Mutations in a nanobody designed against an (S)-ureidoglycine aminohydrolase cupin domain

The target is an (S)-ureidoglycine aminohydrolase cupin domain-containing protein from Pseudomonadota.

Target sequence: MTIQKFADVTTAELPSLDLPGIDALMKDFATQGTSGAPITFGMFRMSSGEPLAYDYEFDEYKLVLEGEIDVKDESGTTTTFTTGDVIQFAKGDKVVFSSASTGLAFYVAQR

Starting nanobody, numbered sequentially along the chain: DVQLQASGGGSVQAGGSLRLSCVASQNIFSNYVVGWYRQVPGSQRERVALIYSSRTWYAGSVEGRFTISRDNAKNSIYLQMNNLKPEDSAVYYCRAALGSDYWGQGTQVTVSS

This is the structural model for those sequences.
């Protein structure tokens, strides 16, 4: 038995990272695999406020489902991602998340 | 599954010091939002000190008196609490979060005047 449904993930309530001044919500819904090559999917919402710095220790893709998410890389270049855009992150990337309003993304990460 | 174990609480007179420790069952503290919270009965847990992305944050009520640190080789974070005051009395919890939310079971700190 390998097929499993995770219903209503796009409308689920997401807990806050609880970082002062930073409006970021995030929830992992499931992890598949237990060693060597785990894969986790979840939902992330970035809203206006202080930016969220993050250092990647794993590979990840985010698909923006609504709104906008801004990602600033180590060069200082900021790219805006909107509905339908995919963001690729690699292990070792250091980024800063922000949004002028709010953006919701589905993610799949190797962790 | 990740488990966090907090220790180092106890009773101390005002002006004294304590050092709290939190050990993770896996090496997660380098990647997660980690830190210490505290709670008195009847109140919500409040943030005390956090580490995220090599940055630290302290509640105003503890800044200059408390120091959070991390030892990734020992899968541990610490809270050095100096110049303790009666209002610092609480159960202290360590936390690690990155989409999943892990809490230690708490360690009691009691500061008598």
């Amino acid at each position: 038995m390998t097929i499993q449904k995770f219903a209503d993930v796009t409308t689920a309530e997401l807990p806050s990272l609880d970082l002062p001044g930073i409006d970021a919500l995030m929830k992992d819904f499931a992890t598949q695999g237990t060693s060597g090559a785990p894969i986790t999917f979840g939902m992330f919402r970035m809203s206006s406020g202080e930016p969220l710095a993050y250092d990647y220790e794993f590979d990840e893709y985010k698909l923006v489902l609504e709104g906008e998410i801004d990602v600033k890389d180590e060069s200082g270049t900021t790219t805006t991602f909107t509905t339908g855009d995919v963001i690729q992150f690699a292990k070792g990337d250091k980024v800063v998340f922000s949004s002028a309003s709010t953006g919701l993304a589905f993610y799949v990460a190797q962790r | 599954d990740v488990q966090l174990q907090a220790s180092g609480g106890g009773s101390v007179q005002a002006g004294g010091s304590l050092r709290l420790s939190c050990v993770a069952s896996q090496n997660i503290f380098s990647n997660y939002v980690v830190g210490w919270y505290r709670q008195v009965p009847g109140s919500q847990r409040e943030r005390v000190a956090l580490i995220y992305s090599s940055r630290t944050w302290y509640a105003g009520s503890v800044e200059g008196r408390f120091t959070i640190s991390r030892d990734n080789a020992k899968n541990s974070i610490y809270l050095q609490m100096n110049n303790l005051k009666p209002e610092d009395s609480a159960v202290y919890y360590c936390r690690a979060a990155l989409g999943s939310d892990y809490w230690g079971q708490g360690t009691q700190v009691t500061v008598s005047s």

All structures and changes in binding described here are predictions, and none has been measured.

Round 1 introduces Gly99→Gln in CDR3, and predicted binding trails that of the starting design. Gly99 forms a backbone-to-backbone hydrogen bond with the target's Asp28, whereas glutamine only rests against that residue. CDR2 contacts rearrange, and the binder's Leu98 loses the target's Tyr54. A side chain here may disfavor the loop shape that the hydrogen bond requires.

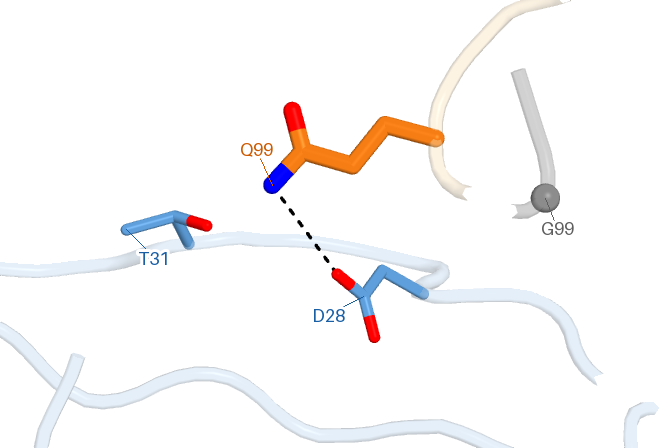
Gly99→Gln near target Asp28 and Thr31, with the old binder laid onto the new pose, the old side chain gray, the new one orange and target residues blue. The close-ups each come from a single predicted structure, whose polar contacts are dashed; the text counts only contacts that most of the models share.

With Leu98→Thr, the CDR3 mutation of round 2, the binder likely ranks below the starting design. Leucine lies against the target's Met26, Tyr54 and Arg111, while the shorter, more polar threonine only grazes Met26, Lys27 and Asp28. The pose shifts and the binder's Gly99 loses its hydrogen bond, suggesting that nonpolar bulk at position 98 anchors the loop.

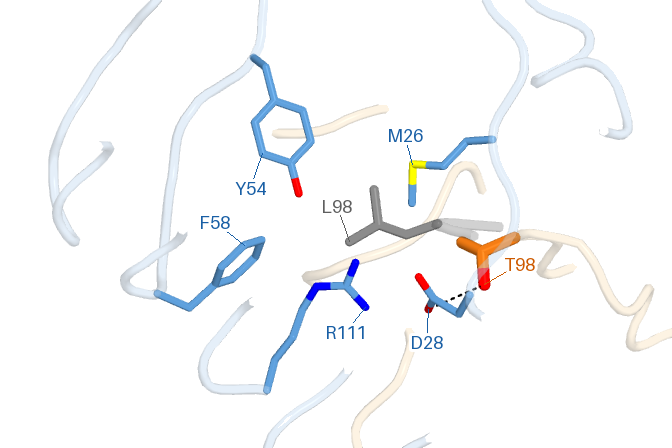
Leu98→Thr with target Met26, Asp28, Tyr54, Phe58 and Arg111.

Round 3 tests Gly99→Ser, and the computed verdict is detrimental. Like glutamine, serine touches the target's Asp28 without keeping the backbone hydrogen bond, and the binder's Leu98 again parts from the target's Tyr54. Even a small side chain appears to be too much, so glycine stays.

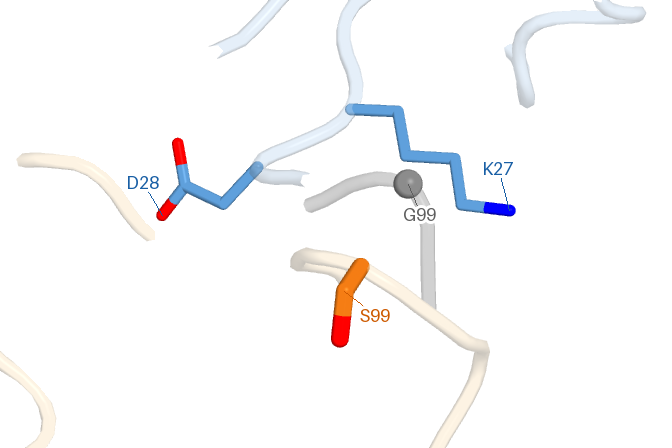
Gly99→Ser near target Lys27 and Asp28, with the old binder laid onto the new pose.

In round 4, Asn31→Ile in CDR1 probably leaves the binder holding the target more tightly. Asparagine contacts only the target's Glu57. Isoleucine keeps that contact, reaches Phe58 and Arg111, and adds a hydrogen bond from its backbone to Tyr54. A nonpolar side chain plausibly suits this partly aromatic surface, and the variant becomes the best design so far.

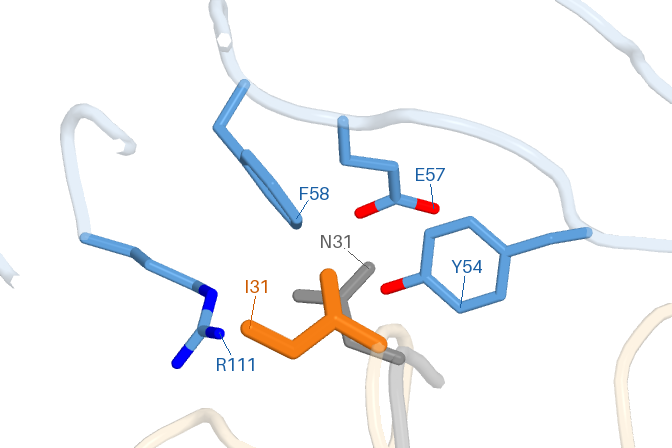
Asn31→Ile with target Tyr54, Glu57, Phe58 and Arg111.

Ile31→Leu, in round 5, is predicted to hinder binding severely. Leucine retains the target's Phe58 but loses Glu57, Arg111 and the hydrogen bond to Tyr54. Because the two side chains are isomers, shape is the likely cause: isoleucine branches closer to the backbone and may position it better.

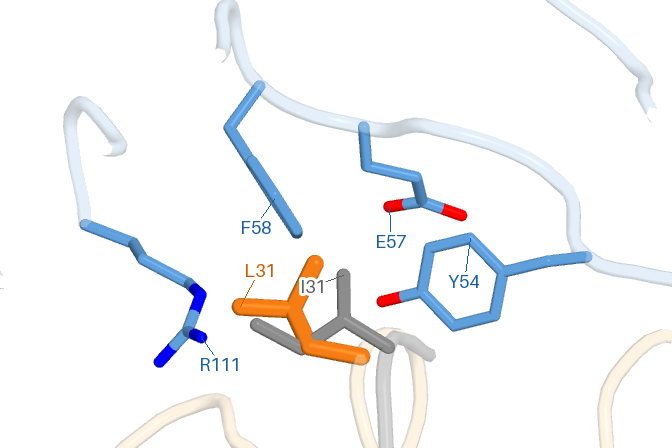
Ile31→Leu with target Tyr54, Glu57, Phe58 and Arg111.

Round 6 places Leu50→Trp in CDR2 and is predicted to weaken binding relative to the best design so far. Leucine sits against the target's Pro20, and tryptophan covers both Pro20 and Leu19. The added contact does not explain the decline, although the large ring may fit awkwardly beside this target loop.

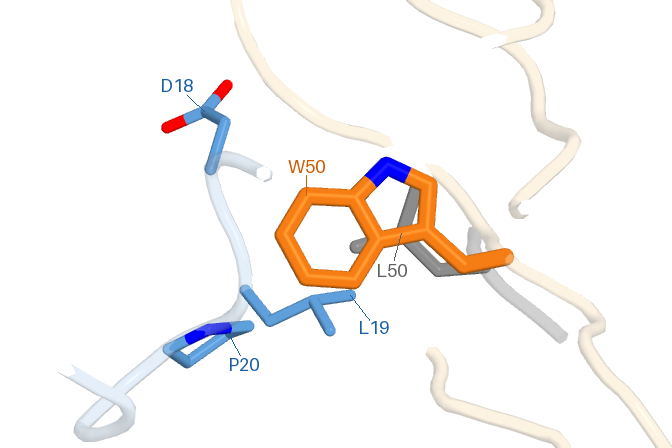
Leu50→Trp with target Asp18, Leu19 and Pro20.

For Ser100→Leu, the CDR3 mutation of round 7, modelled binding falls far behind that of the best design so far. Serine lightly brushes the target's Asp28, and leucine finds no lasting partner. In CDR1, Ser30 loses a hydrogen bond to the target's Glu57, and Ile31 loses the target's Phe58. The damage thus seems to be indirect.

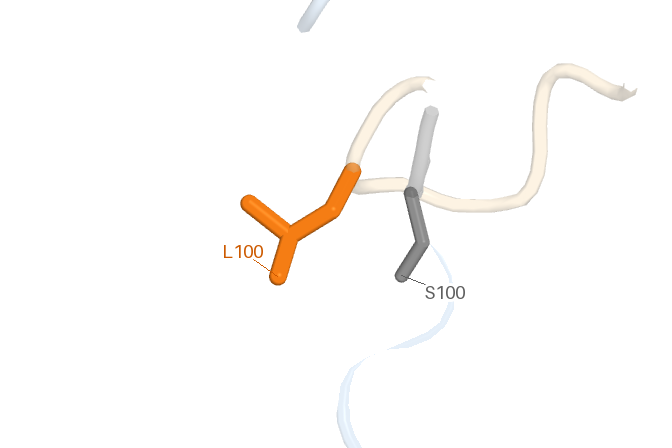
Ser100→Leu, with the old binder laid onto the new pose.

With Ser100→His in round 8, the binder likely ranks below the best design so far. Histidine, like serine, makes only marginal contact with the target's Asp28, so the contacts do not account for the loss. Both larger replacements fare worse, which suggests that a small residue suits this position.

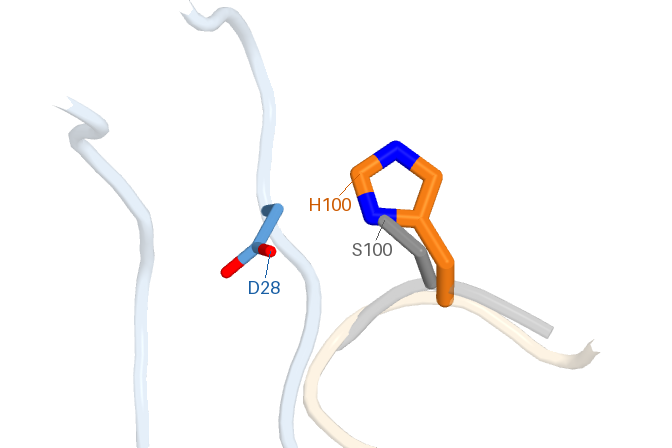
Ser100→His with target Asp28.

Round 9 evaluates Leu98→Phe, and the computed verdict is beneficial. In the Ile31 design, Leu98 contacts the target's Met26 and Tyr54. Phenylalanine keeps both and extends to Phe58 and Arg111, although the binder's Ile31 gives up the target's Glu57. The ring presumably fills this largely nonpolar patch more completely than leucine or threonine. Phe98 joins Ile31 in the best design so far.

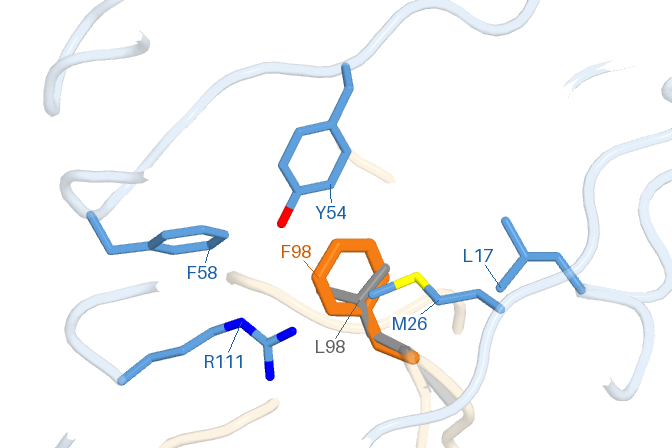
Leu98→Phe with target Leu17, Met26, Tyr54, Phe58 and Arg111.

In round 10, Arg55→Lys in CDR2 probably loosens the binder's hold. Arginine lies against the target's Ala53, which lysine scarcely reaches. Elsewhere, the binder's Tyr52 gains the target's Ile22, its Arg95 gains a hydrogen bond to the target's Leu17 backbone, and its Ser53 trades packing for a hydrogen bond at the target's Asp55. These mixed changes offer no clear explanation, and the conserved positive charge does not prevent the loss.

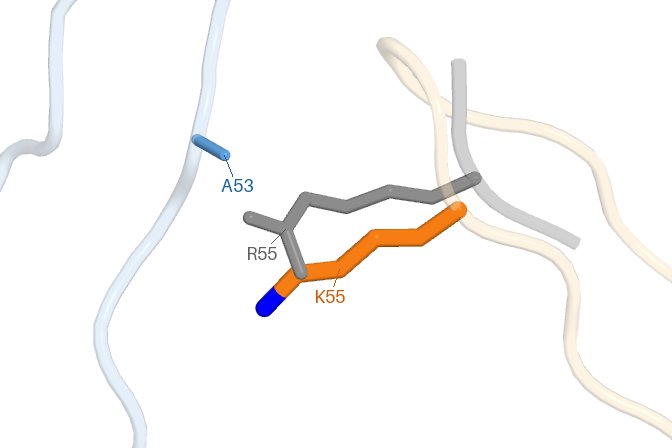
Arg55→Lys with target Ala53.

Round 11 returns to Ile31→Leu, now alongside Phe98, and it is again expected to hinder binding greatly. Leucine keeps neither the target's Phe58 nor the backbone hydrogen bond to Tyr54. The binder's Phe98 also loses the target's Phe58, and its Arg95 loses a salt bridge to the target's Asp18. New contacts from the binder's Tyr32, Val33 and Arg95 apparently cannot compensate, reinforcing the case for isoleucine's shape.

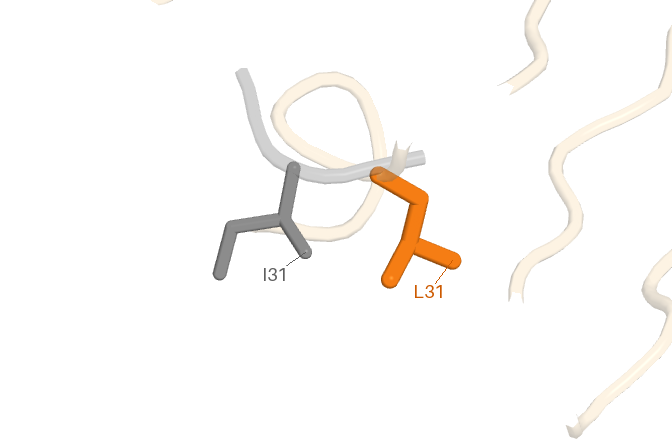
Ile31→Leu, with the old binder laid onto the new pose.

Arg95→Lys in CDR3, the mutation of round 12, is predicted to weaken binding. Both residues form a salt bridge with the target's Asp18, so the contacts leave the difference unexplained. Arginine's flat guanidinium group may pair with the carboxylate in a better geometry than lysine's amine does.

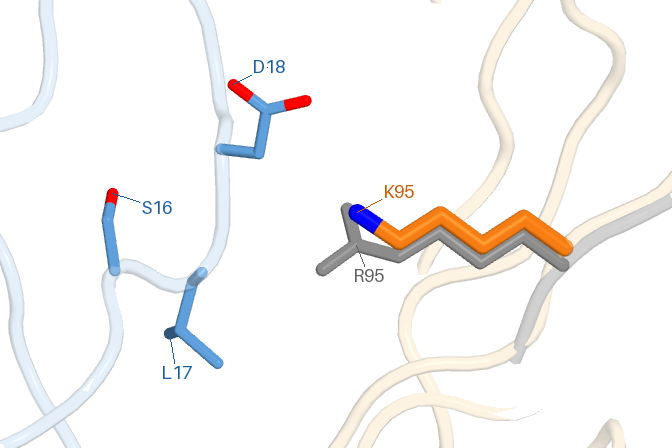
Arg95→Lys with target Ser16, Leu17 and Asp18.

In round 13, predicted binding by the CDR2 variant Ser53→Gly is far below that of the best design so far. Serine nestles against the target's Asp55 and hydrogen-bonds to its backbone. Glycine keeps no stable contact, and the binder's Arg55 also loses the target's Ala53. The small polar side chain probably pins CDR2 to this target strand, and glycine may also make the loop more flexible.

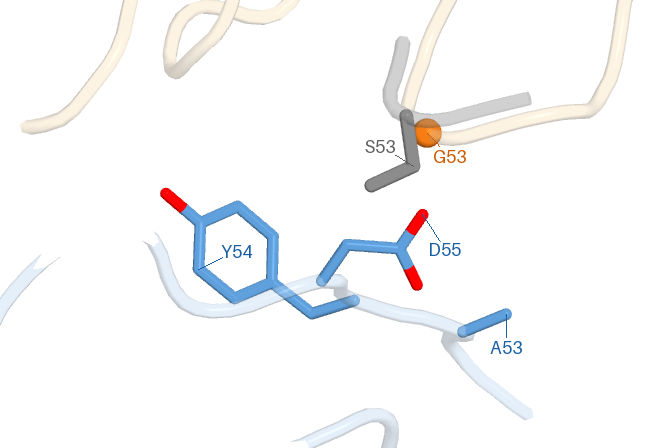
Ser53→Gly with target Ala53, Tyr54 and Asp55.

With Ala97→Val in CDR3, tested in round 14, the binder likely ranks above the best design so far. Alanine hardly reaches the target's Leu17, whereas valine sits firmly against it. The extra methyl groups plausibly close a small nonpolar gap without disturbing other contacts. Val97 is carried forward with Ile31 and Phe98.

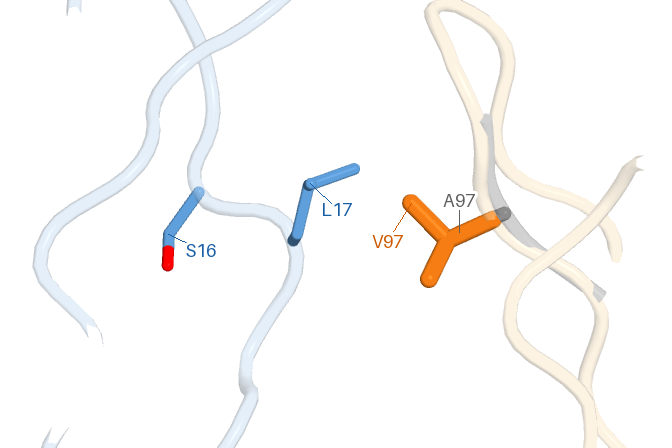
Ala97→Val with target Ser16 and Leu17.

Round 15 tests Arg55→Ile, and the computed verdict is inconsequential. Isoleucine has only a glancing contact with the target's Ala53, much as lysine did, yet comes at no evident cost. Neither a positive charge nor close contact with Ala53 therefore seems essential. Arginine is retained.

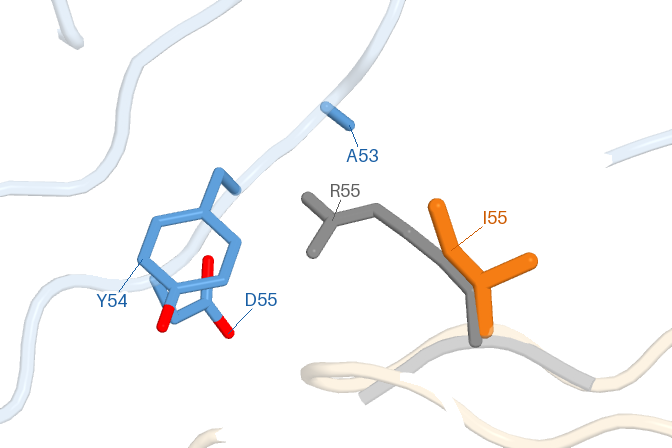
Arg55→Ile with target Ala53, Tyr54 and Asp55.

In round 16, Tyr52→Asp in CDR2 probably leaves the binder attached less tightly. Tyrosine rests against the target's Leu19, which aspartate only skims, and the binder's Arg55 loses the target's Ala53. A short, charged side chain is likely a poor substitute for an aromatic ring beside a leucine.

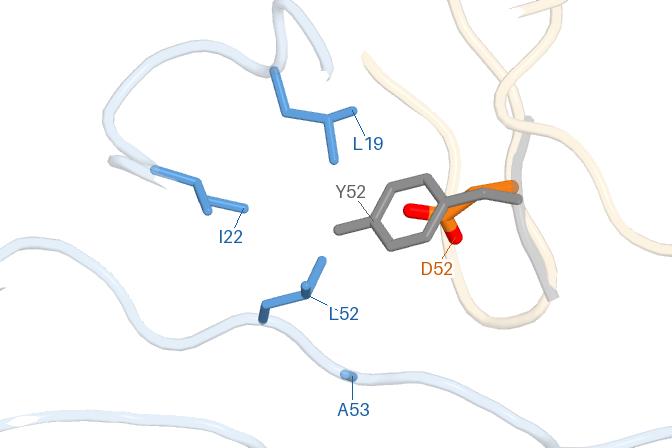
Tyr52→Asp with target Leu19, Ile22, Leu52 and Ala53.

Leu50→Ala, in round 17, is expected to hinder binding. By this stage leucine only brushes the target's Asp18, Leu19 and Pro20, and alanine keeps just a faint contact with Leu19. Since tryptophan also fares worse, a medium-sized side chain seems to fit best, perhaps partly by supporting neighboring binder residues.

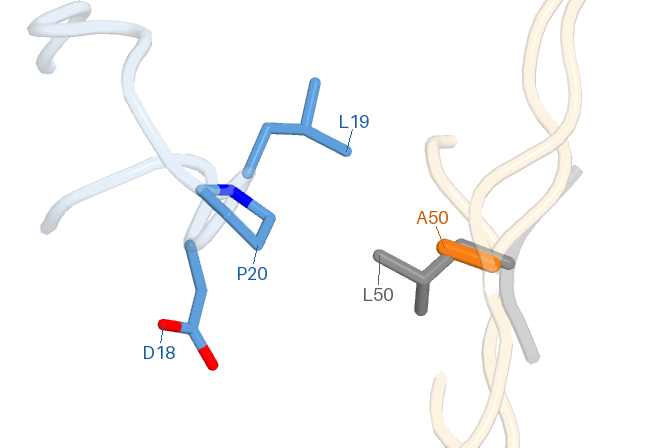
Leu50→Ala with target Asp18, Leu19 and Pro20.

Round 18 introduces Phe98→Ser, which is predicted to weaken binding sharply. Serine holds none of the ring's contacts with the target's Met26, Tyr54, Phe58 and Arg111. The binder's Gly99 loses its hydrogen bond to the target's Asp28, and new contacts from the binder's Tyr32 and Val33 do not make up the deficit. As with threonine, a small polar residue apparently leaves the loop unanchored.

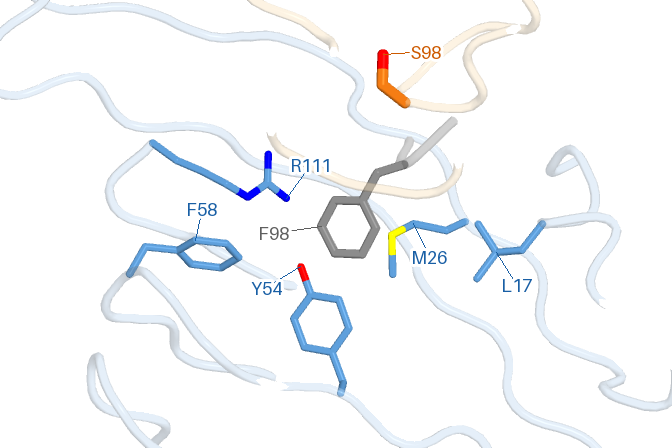
Phe98→Ser with target Leu17, Met26, Tyr54, Phe58 and Arg111.

In round 19, modelled binding by the Arg55→His variant resembles that of the best design so far. Histidine lies against the target's Ala53 as arginine does. The position appears fairly tolerant, with the lysine result still unexplained, and arginine stays.

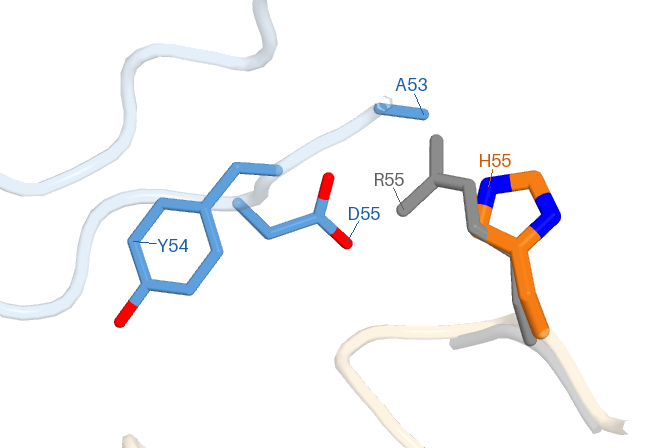
Arg55→His with target Ala53, Tyr54 and Asp55.

The best design overall combines Asn31→Ile, Leu98→Phe and Ala97→Val. It is predicted to bind far better than the starting design, and its interface is modelled with confidence.

Final sequence: DVQLQASGGGSVQAGGSLRLSCVASQNIFSIYVVGWYRQVPGSQRERVALIYSSRTWYAGSVEGRFTISRDNAKNSIYLQMNNLKPEDSAVYYCRAVFGSDYWGQGTQVTVSS

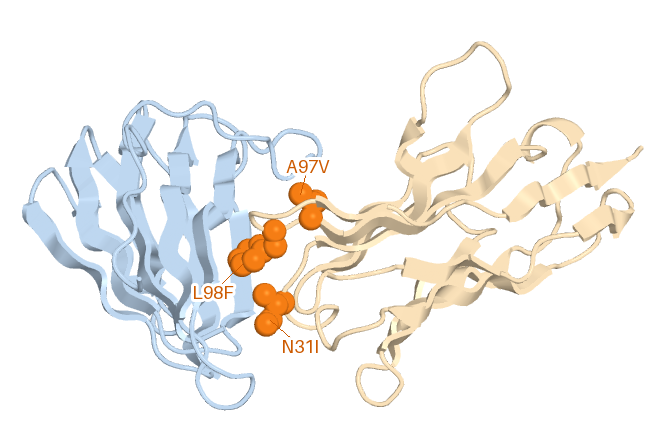
The final complex, with the target pale blue, the binder pale orange and side chains that differ from the start shown as orange spheres.

Against this target, the predictions favor well-fitted nonpolar side chains: an aromatic ring at binder position 98 for the target's Met26, Tyr54, Phe58 and Arg111, isoleucine at 31 beside its Phe58, and valine at 97 against its Leu17. Along the target's Leu19 and Pro20, they favor keeping the binder's Tyr52 and Leu50. The binder's Val33 and Trp57 also contact that loop but are untested.

The preferred polar anchors are the binder's Gly99 for the backbone of target Asp28, Ser53 for the backbone of target Asp55, and Arg95 for target Asp18, which the untested framework residues Tyr37 and Arg47 also engage. Binder position 55 accepts arginine, isoleucine or histidine. The predictions argue against small polar residues at 98, side chains at 99, bulk at 100, glycine at 53, aspartate at 52 and much larger or smaller residues at 50. They also disfavor the seemingly conservative substitutions of leucine at 31 and lysine at 55 or 95.